# Mutating a minibinder against a BspA family surface protein

The target was a bacterial BspA family leucine-rich repeat surface protein.

Target sequence: MFDGARSFNQPLNSWNVSQVTNMSHMFAEAKSFNQPLDSWDTSNVTNMAGMFMEAKSFNQSLDSWNLTIREWKICFGD

Starting minibinder: PSLLERVIDYARRVRDRTTDADLRTIATRFLRMLDRARPEFEAQSKAERDRDVAALFRIFLKRIRLSREAQQ

The two are predicted to dock like this:
Amino acid sequence: MFDGARSFNQPLNSWNVSQVTNMSHMFAEAKSFNQPLDSWDTSNVTNMAGMFMEAKSFNQSLDSWNLTIREWKICFGD
Amino acid sequence: PSLLERVIDYARRVRDRTTDADLRTIATRFLRMLDRARPEFEAQSKAERDRDVAALFRIFLKRIRLSREAQQ
Repeated sequence: MFDGARSFNQPLNSWNVSQVTNMSHMFAEAKSFNQPLDSWDTSNVTNMAGMFMEAKSFNQSLDSWNLTIREWKICFGD
Repeated sequence: PSLLERVIDYARRVRDRTTDADLRTIATRFLRMLDRARPEFEAQSKAERDRDVAALFRIFLKRIRLSREAQQ
């Protein structure tokens, strides 16, 4: 959704994503995005591939998502 | 020392020596992620662990590089 949106940097923590299953590349190349996502309920997400690929400004805690090693690699990997 | 121990030590040096707050945050979060992953690492063979640690370290170094590029 925000793939390639170089200037996008708006708060999203209030969004209800609890029914979302696919976040593939959602913030890929969102080079200015750096907003908290710790309130997001990601428990139904099955695809996080490349979610933060080249999201060079993103530097927020995702501790509340309880990611496994595999999910970390997929989410931030290329 | 194991690959994991060497990677932890490197990230600690970045956290402790950098004057760049963004890099300090990246290193701090990387260290926390490795600590939270400890049960997963303990359940793996050495070869599996080393592969995962290497992949995570490449991501860490890439995040540092991207952060520096974002500041230019």

All structures and changes in binding described here were predicted, and none was measured.

## 1. D22E+R36S+R63A

The first candidate, D22E+R36S+R63A, was expected to be a much weaker binder than its parent, the starting design. In the parent, Asp22, Arg36 and Arg63 hydrogen-bonded to the target backbone at Asn59, Asp63 and Phe58, respectively, and Arg63 also lay against target Phe76. The candidate could not be placed reliably on the target. Shortening the arginines probably removed anchors, but no single mutation could be blamed.

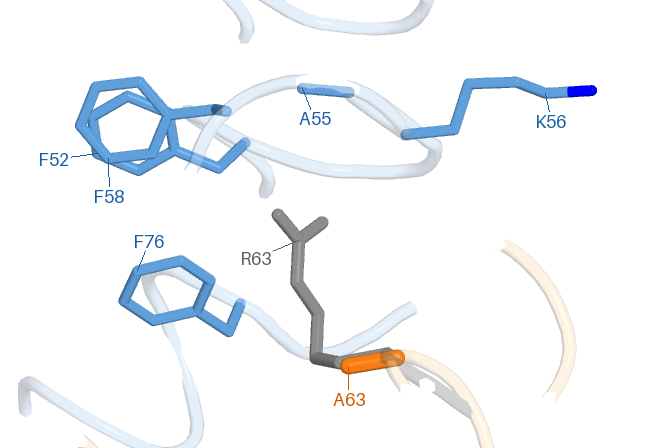
R63A overlaid on the parent's pose, with the old side chain gray, the new one orange, and target Phe52, Ala55, Lys56, Phe58 and Phe76 blue. In every panel, a dashed line is a polar contact in that particular model; the text counts only contacts that most of the models share.

## 2. R29N

R29N, in helix 2, was expected to enhance affinity. The arginine had hydrogen-bonded to target Asn59 and rested against Gln60 and Ser61. Asparagine kept the bond to the Asn59 backbone and the contact with Ser61, while binder Leu56 and Ile59 gained packing against target Trp72. The shorter side chain may have let the helices settle closer. This candidate became the parent.

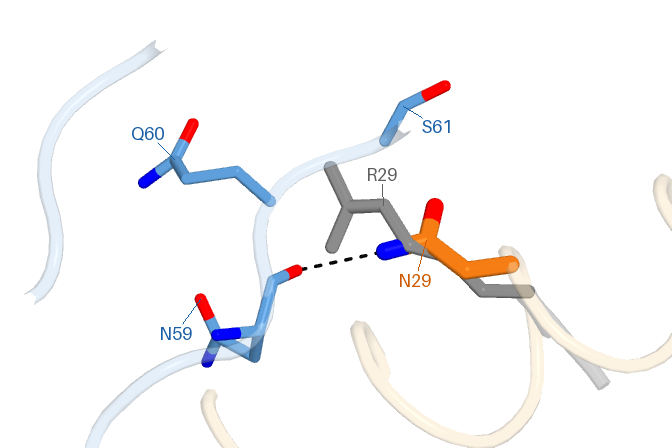
R29N beside target Asn59, Gln60 and Ser61.

## 3. R32Y

With R32Y, the modelled interface deteriorated. Arg32, in binder helix 2, had formed a salt bridge with target Asp63, which tyrosine only grazed. Binder Ile59 also shifted from target Trp72 to Phe76. A neutral ring was probably a poor substitute for a positive charge beside the carboxylate.

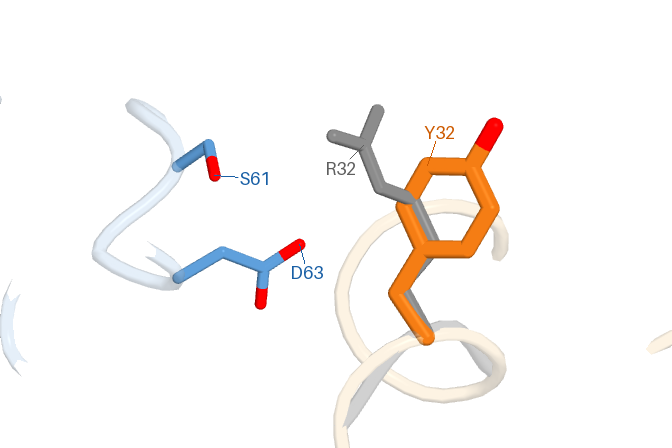
R32Y beside target Ser61 and Asp63.

## 4. L23E

L23E left predicted affinity essentially unchanged. Neither leucine nor glutamate made a lasting contact with the target from this helix 2 position, which may explain why a new charge was tolerated. The parent was retained.

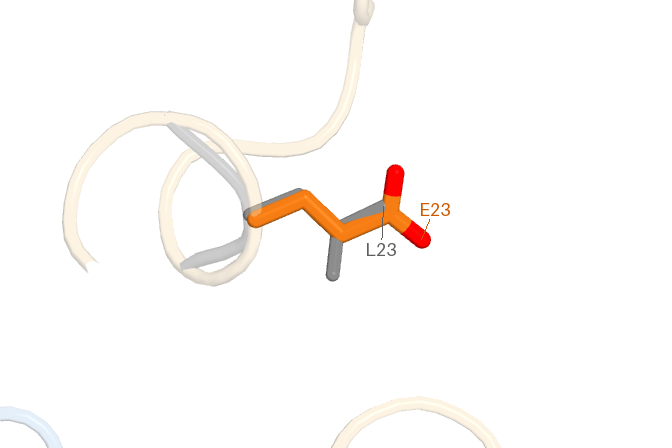
L23E, with no target residue near enough to show.

## 5. R32N+L66D+A70D

The combination R32N+L66D+A70D was expected to reduce affinity sharply. Binder Asn32 lost the salt bridge to target Asp63. In helix 3, Leu66 had packed against target Glu54 and Lys56, and aspartate now put a negative charge near Glu54. Binder Asp70 scarcely reached Lys56, where alanine had rested. Lost attraction, new repulsion and lost packing around target Trp72 could all have contributed.

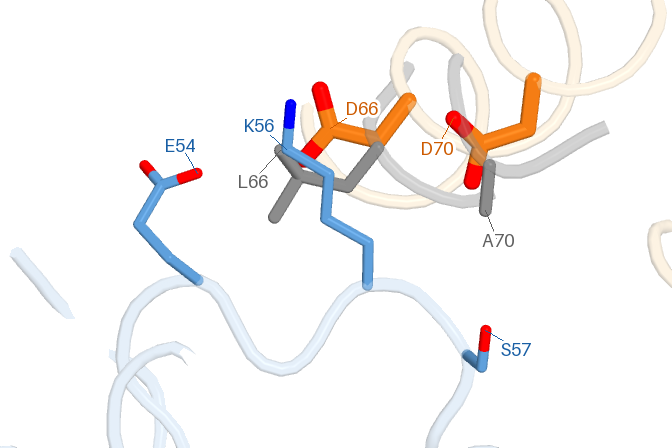
L66D+A70D beside target Glu54, Lys56 and Ser57.

## 6. I59V

The I59V candidate was expected to be a weaker binder. Ile59, in binder helix 3, had lain against target Trp72 and Lys73. Valine, one carbon smaller, kept Trp72 but exchanged Lys73 for Phe76 and Asp78. Isoleucine's extra reach apparently suited this stretch of the target helix better.

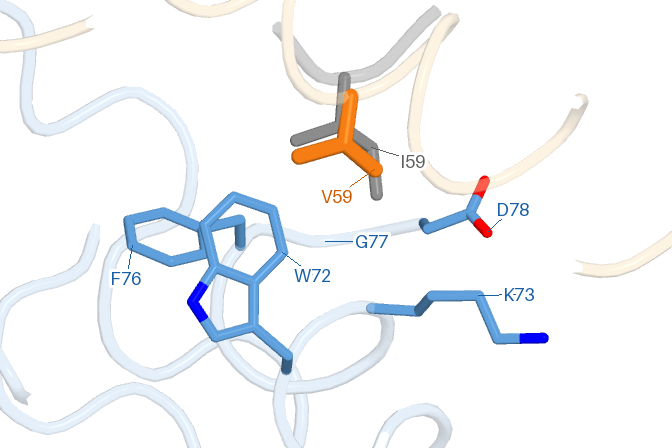
I59V among target Trp72, Lys73, Phe76, Gly77 and Asp78.

## 7. D22E

On its own, D22E was expected to reduce affinity. Binder Asp22 had hydrogen-bonded to target Asn59, whereas glutamate hardly met that residue. Because the charge was conserved, the likely cause was geometry: an extra methylene can carry a carboxylate out of hydrogen-bonding position.

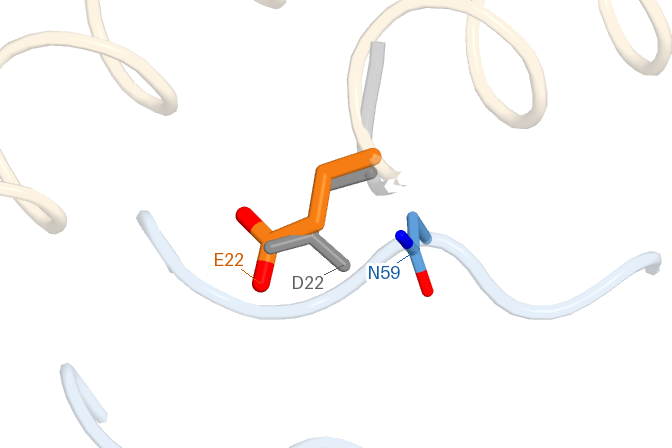
D22E beside target Asn59.

## 8. L23E+V53A+A55G

L23E+V53A+A55G was expected to yield a stronger binder. Binder positions 23 and 53 had no persistent target contact before or after, and position 55 only brushed target Lys73 as either alanine or glycine. Elsewhere, binder Phe30 gained packing against target Trp72, as did binder Arg32 against target Asp63.

L23E alone had been neutral, so the smaller helix 3 side chains may have adjusted how the helices sat. Neither was tested alone, however, and their own contacts did not explain the gain. All three mutations were carried into the new parent.

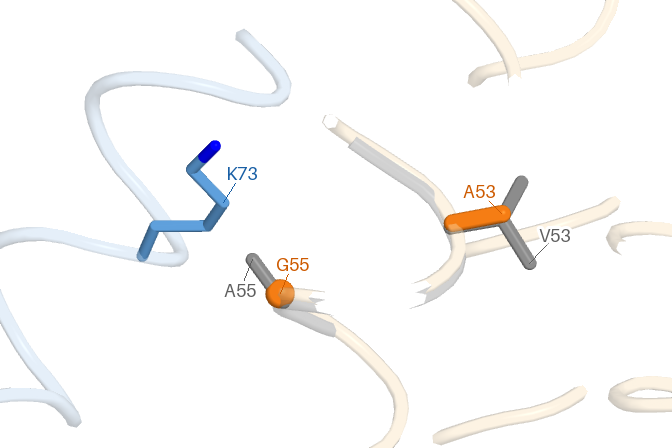
V53A+A55G, shown with target Lys73.

## 9. I26A

The modelled interface deteriorated greatly with I26A. Ile26, in binder helix 2, had packed against target Asn59, which alanine could scarcely reach. Binder Asn29 lost its hydrogen bond to the Asn59 backbone, Asp22 switched from the Asn59 side chain to its backbone, and Phe30 left target Trp72. The isoleucine's bulk probably supported the polar contacts around it, and new contacts with target Asp78 did not compensate.

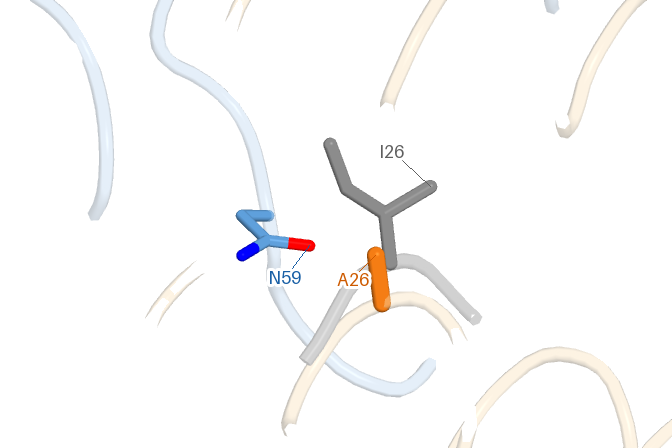
I26A beside target Asn59.

## 10. L56W+L66E+S67E

The candidate carrying L56W+L66E+S67E was expected to be a far weaker binder. In the parent, Leu56 nestled among target Ile69, Trp72 and Lys73, Leu66 lay against target Glu54 and Lys56, and Ser67 skimmed Lys56. No dependable model of the new complex emerged. Tryptophan may have overfilled its site, and Glu66 may have repelled target Glu54, but the effects could not be separated.

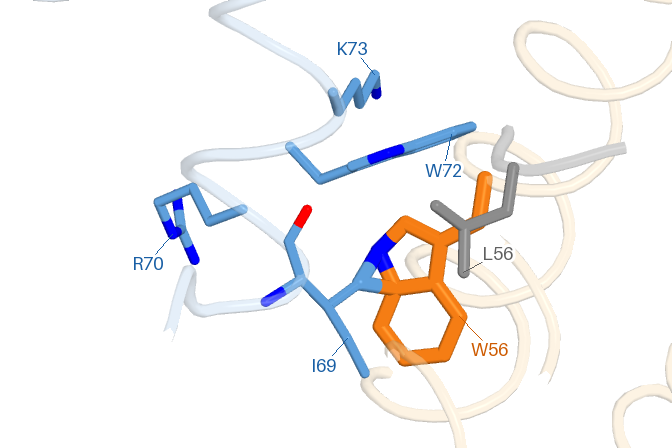
L56W with target Ile69, Arg70, Trp72 and Lys73.

## 11. F41N

F41N was expected to reduce affinity substantially. The ring of Phe41, in binder helix 2, had packed against target Ile69, and the small, polar asparagine made only glancing contact. Leaving this hydrophobic side chain less covered, with no replacement packing, was the probable cost.

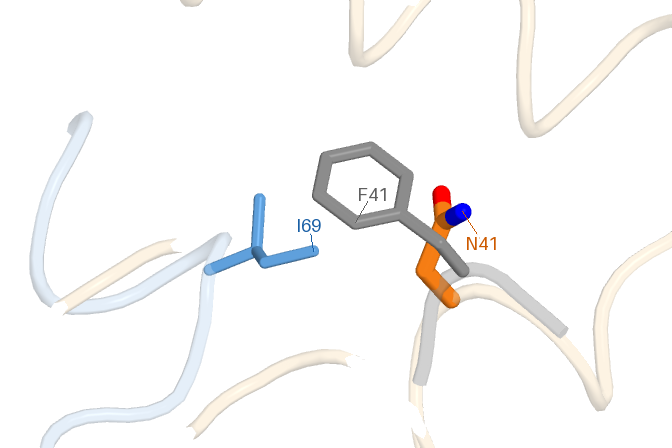
F41N beside target Ile69.

## 12. M33G

After M33G, the binder was expected to bind about as well as the parent. Met33, in helix 2, had rested on target Trp72, and glycine gave up most of that contact. Binder Leu34 met Trp72 instead, and binder Arg58 gained a salt bridge to target Asp78, perhaps offsetting the loss. The mutation was not kept.

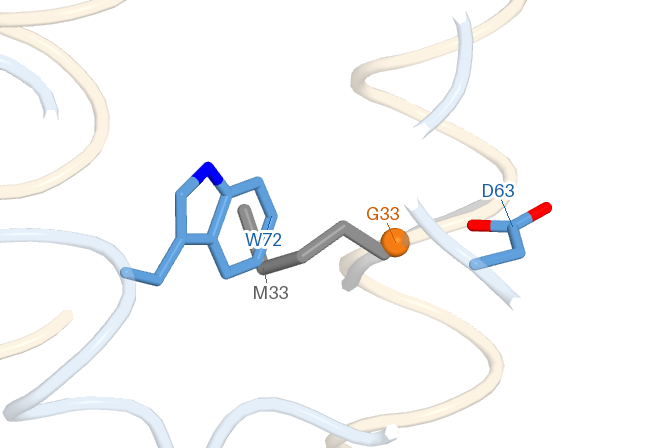
M33G beside target Asp63 and Trp72.

## 13. F41P

F41P caused the modelled interface to deteriorate. Proline lost the phenylalanine's contact with target Ile69, and binder Ala37 and Glu40 also stopped packing there, consistent with proline distorting the helix. Binder Leu34 moved onto Ile69, however, and Arg38 hydrogen-bonded to the backbone of target Asn66. These substitutes may explain why the penalty was milder than for F41N.

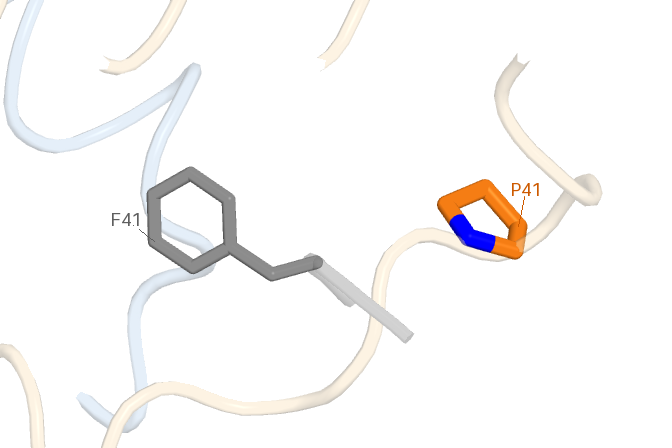
F41P, with the parent overlaid on the new pose and no target residue near enough to show.

## 14. S67Q

A much weaker binder was expected from S67Q. Serine and glutamine alike only skimmed target Lys56, so the direct contacts did not explain the result. Nearby, binder Arg63 lost its hydrogen bonds to the backbone of target Phe52 and Ala55, and binder Glu69 lost its salt bridge to Lys56. The larger side chain may have displaced the end of helix 3.

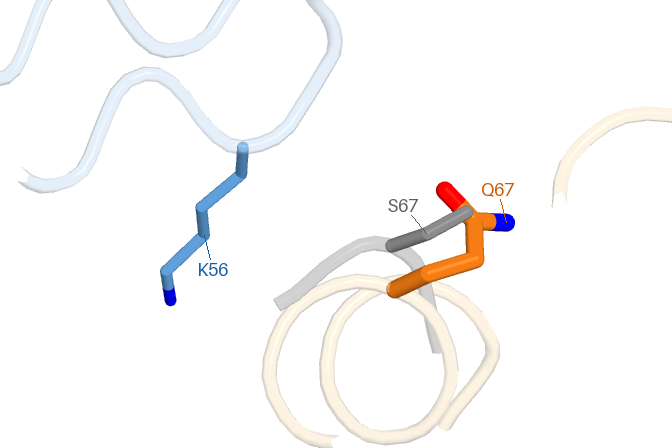
S67Q beside target Lys56.

## 15. E40M

E40M was expected to lower affinity. Methionine preserved the packing of binder Glu40 against target Thr68 and Ile69, but not its hydrogen bond to the Ile69 backbone. A carboxylate suits the exposed backbone amides at the start of a helix, and nonpolar contact apparently could not replace it.

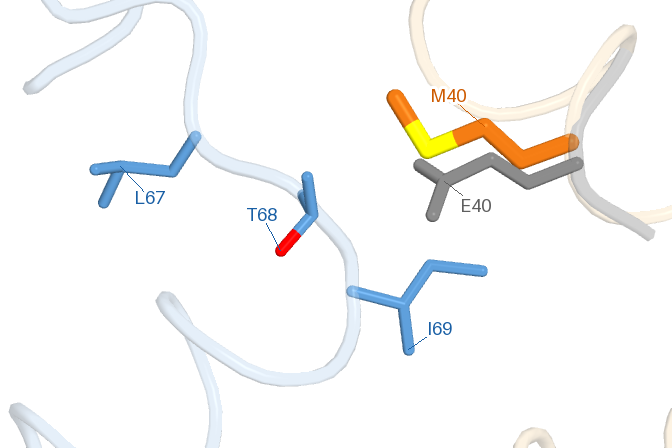
E40M beside target Leu67, Thr68 and Ile69.

## 16. D52F

The modelled interface deteriorated with D52F. Asp52, in binder helix 3, had both touched target Ile69 and formed a salt bridge with target Lys73. Phenylalanine kept only the packing, suggesting that charge mattered more here than added hydrophobic surface.

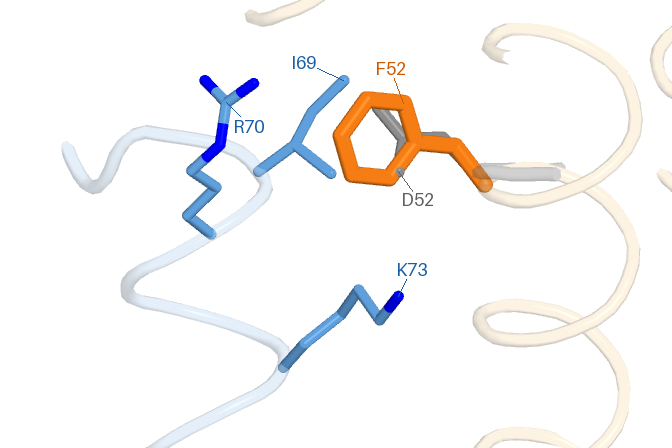
D52F beside target Ile69, Arg70 and Lys73.

## 17. A70Y

The A70Y candidate was expected to be a weaker binder. Ala70, near the binder's C terminus, had rested against target Lys56. Tyrosine kept that contact, reached target Lys31 and Ser32, and hydrogen-bonded to Ser32. These added contacts did not account for the decline, although accommodating a bulky ring may have carried a cost.

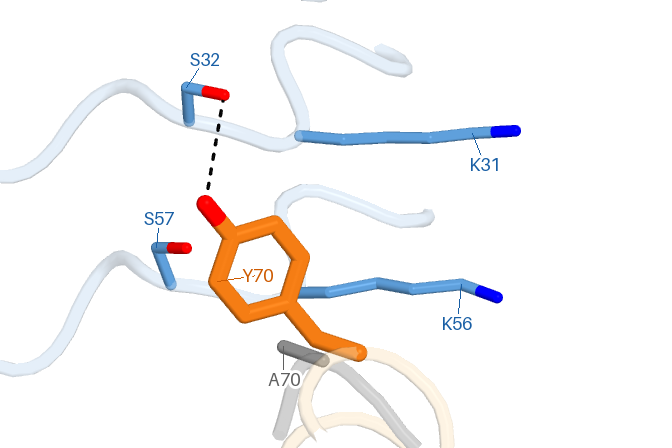
A70Y among target Lys31, Ser32, Lys56 and Ser57.

## The final design and the target's preferences

The best design was candidate 8, which carried L23E+R29N+V53A+A55G and was expected to be a much stronger binder than the starting design.

Final sequence: PSLLERVIDYARRVRDRTTDADERTIATNFLRMLDRARPEFEAQSKAERDRDAAGLFRIFLKRIRLSREAQQ

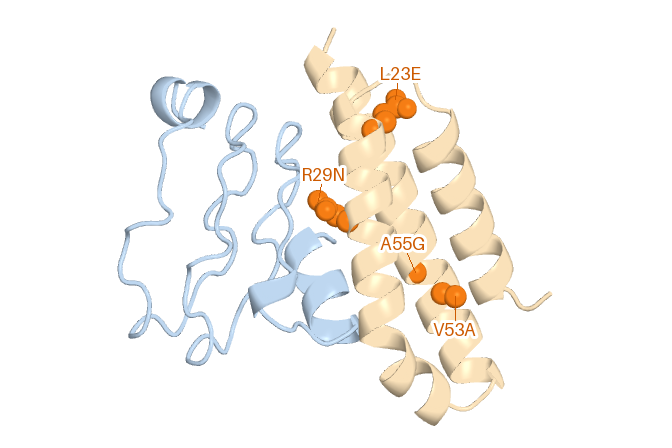
The final complex, with the target pale blue, the binder pale orange and the mutated side chains as orange spheres.

The predictions favored hydrophobic cover for target Ile69, Trp72 and Lys73, supplied by binder Phe41, Leu56 and Ile59, with Phe30 alongside. Around it they favored complementary charges, notably binder Arg32 opposite target Asp63 and binder Asp52 opposite target Lys73. Binder Arg36, Lys62 and Glu69 formed further salt bridges, though none was tested alone.

At target Asn59, the preferred arrangement was short polar side chains, Asp22 and Asn29, flanking the bulky Ile26. Binder Glu40 and Arg63 supplied hydrogen bonds to the target backbone. Positions 23 and 33 were tolerant, and smaller residues at 53 and 55 were favored in combination with L23E.

The predictions argued against trimming Ile26, Phe41 or Ile59, lengthening Asp22, removing the charges at binder positions 32, 40 and 52, or enlarging Ser67 and Ala70. An acidic residue at binder position 66, near target Glu54, also looked unfavorable, although it appeared only alongside other mutations.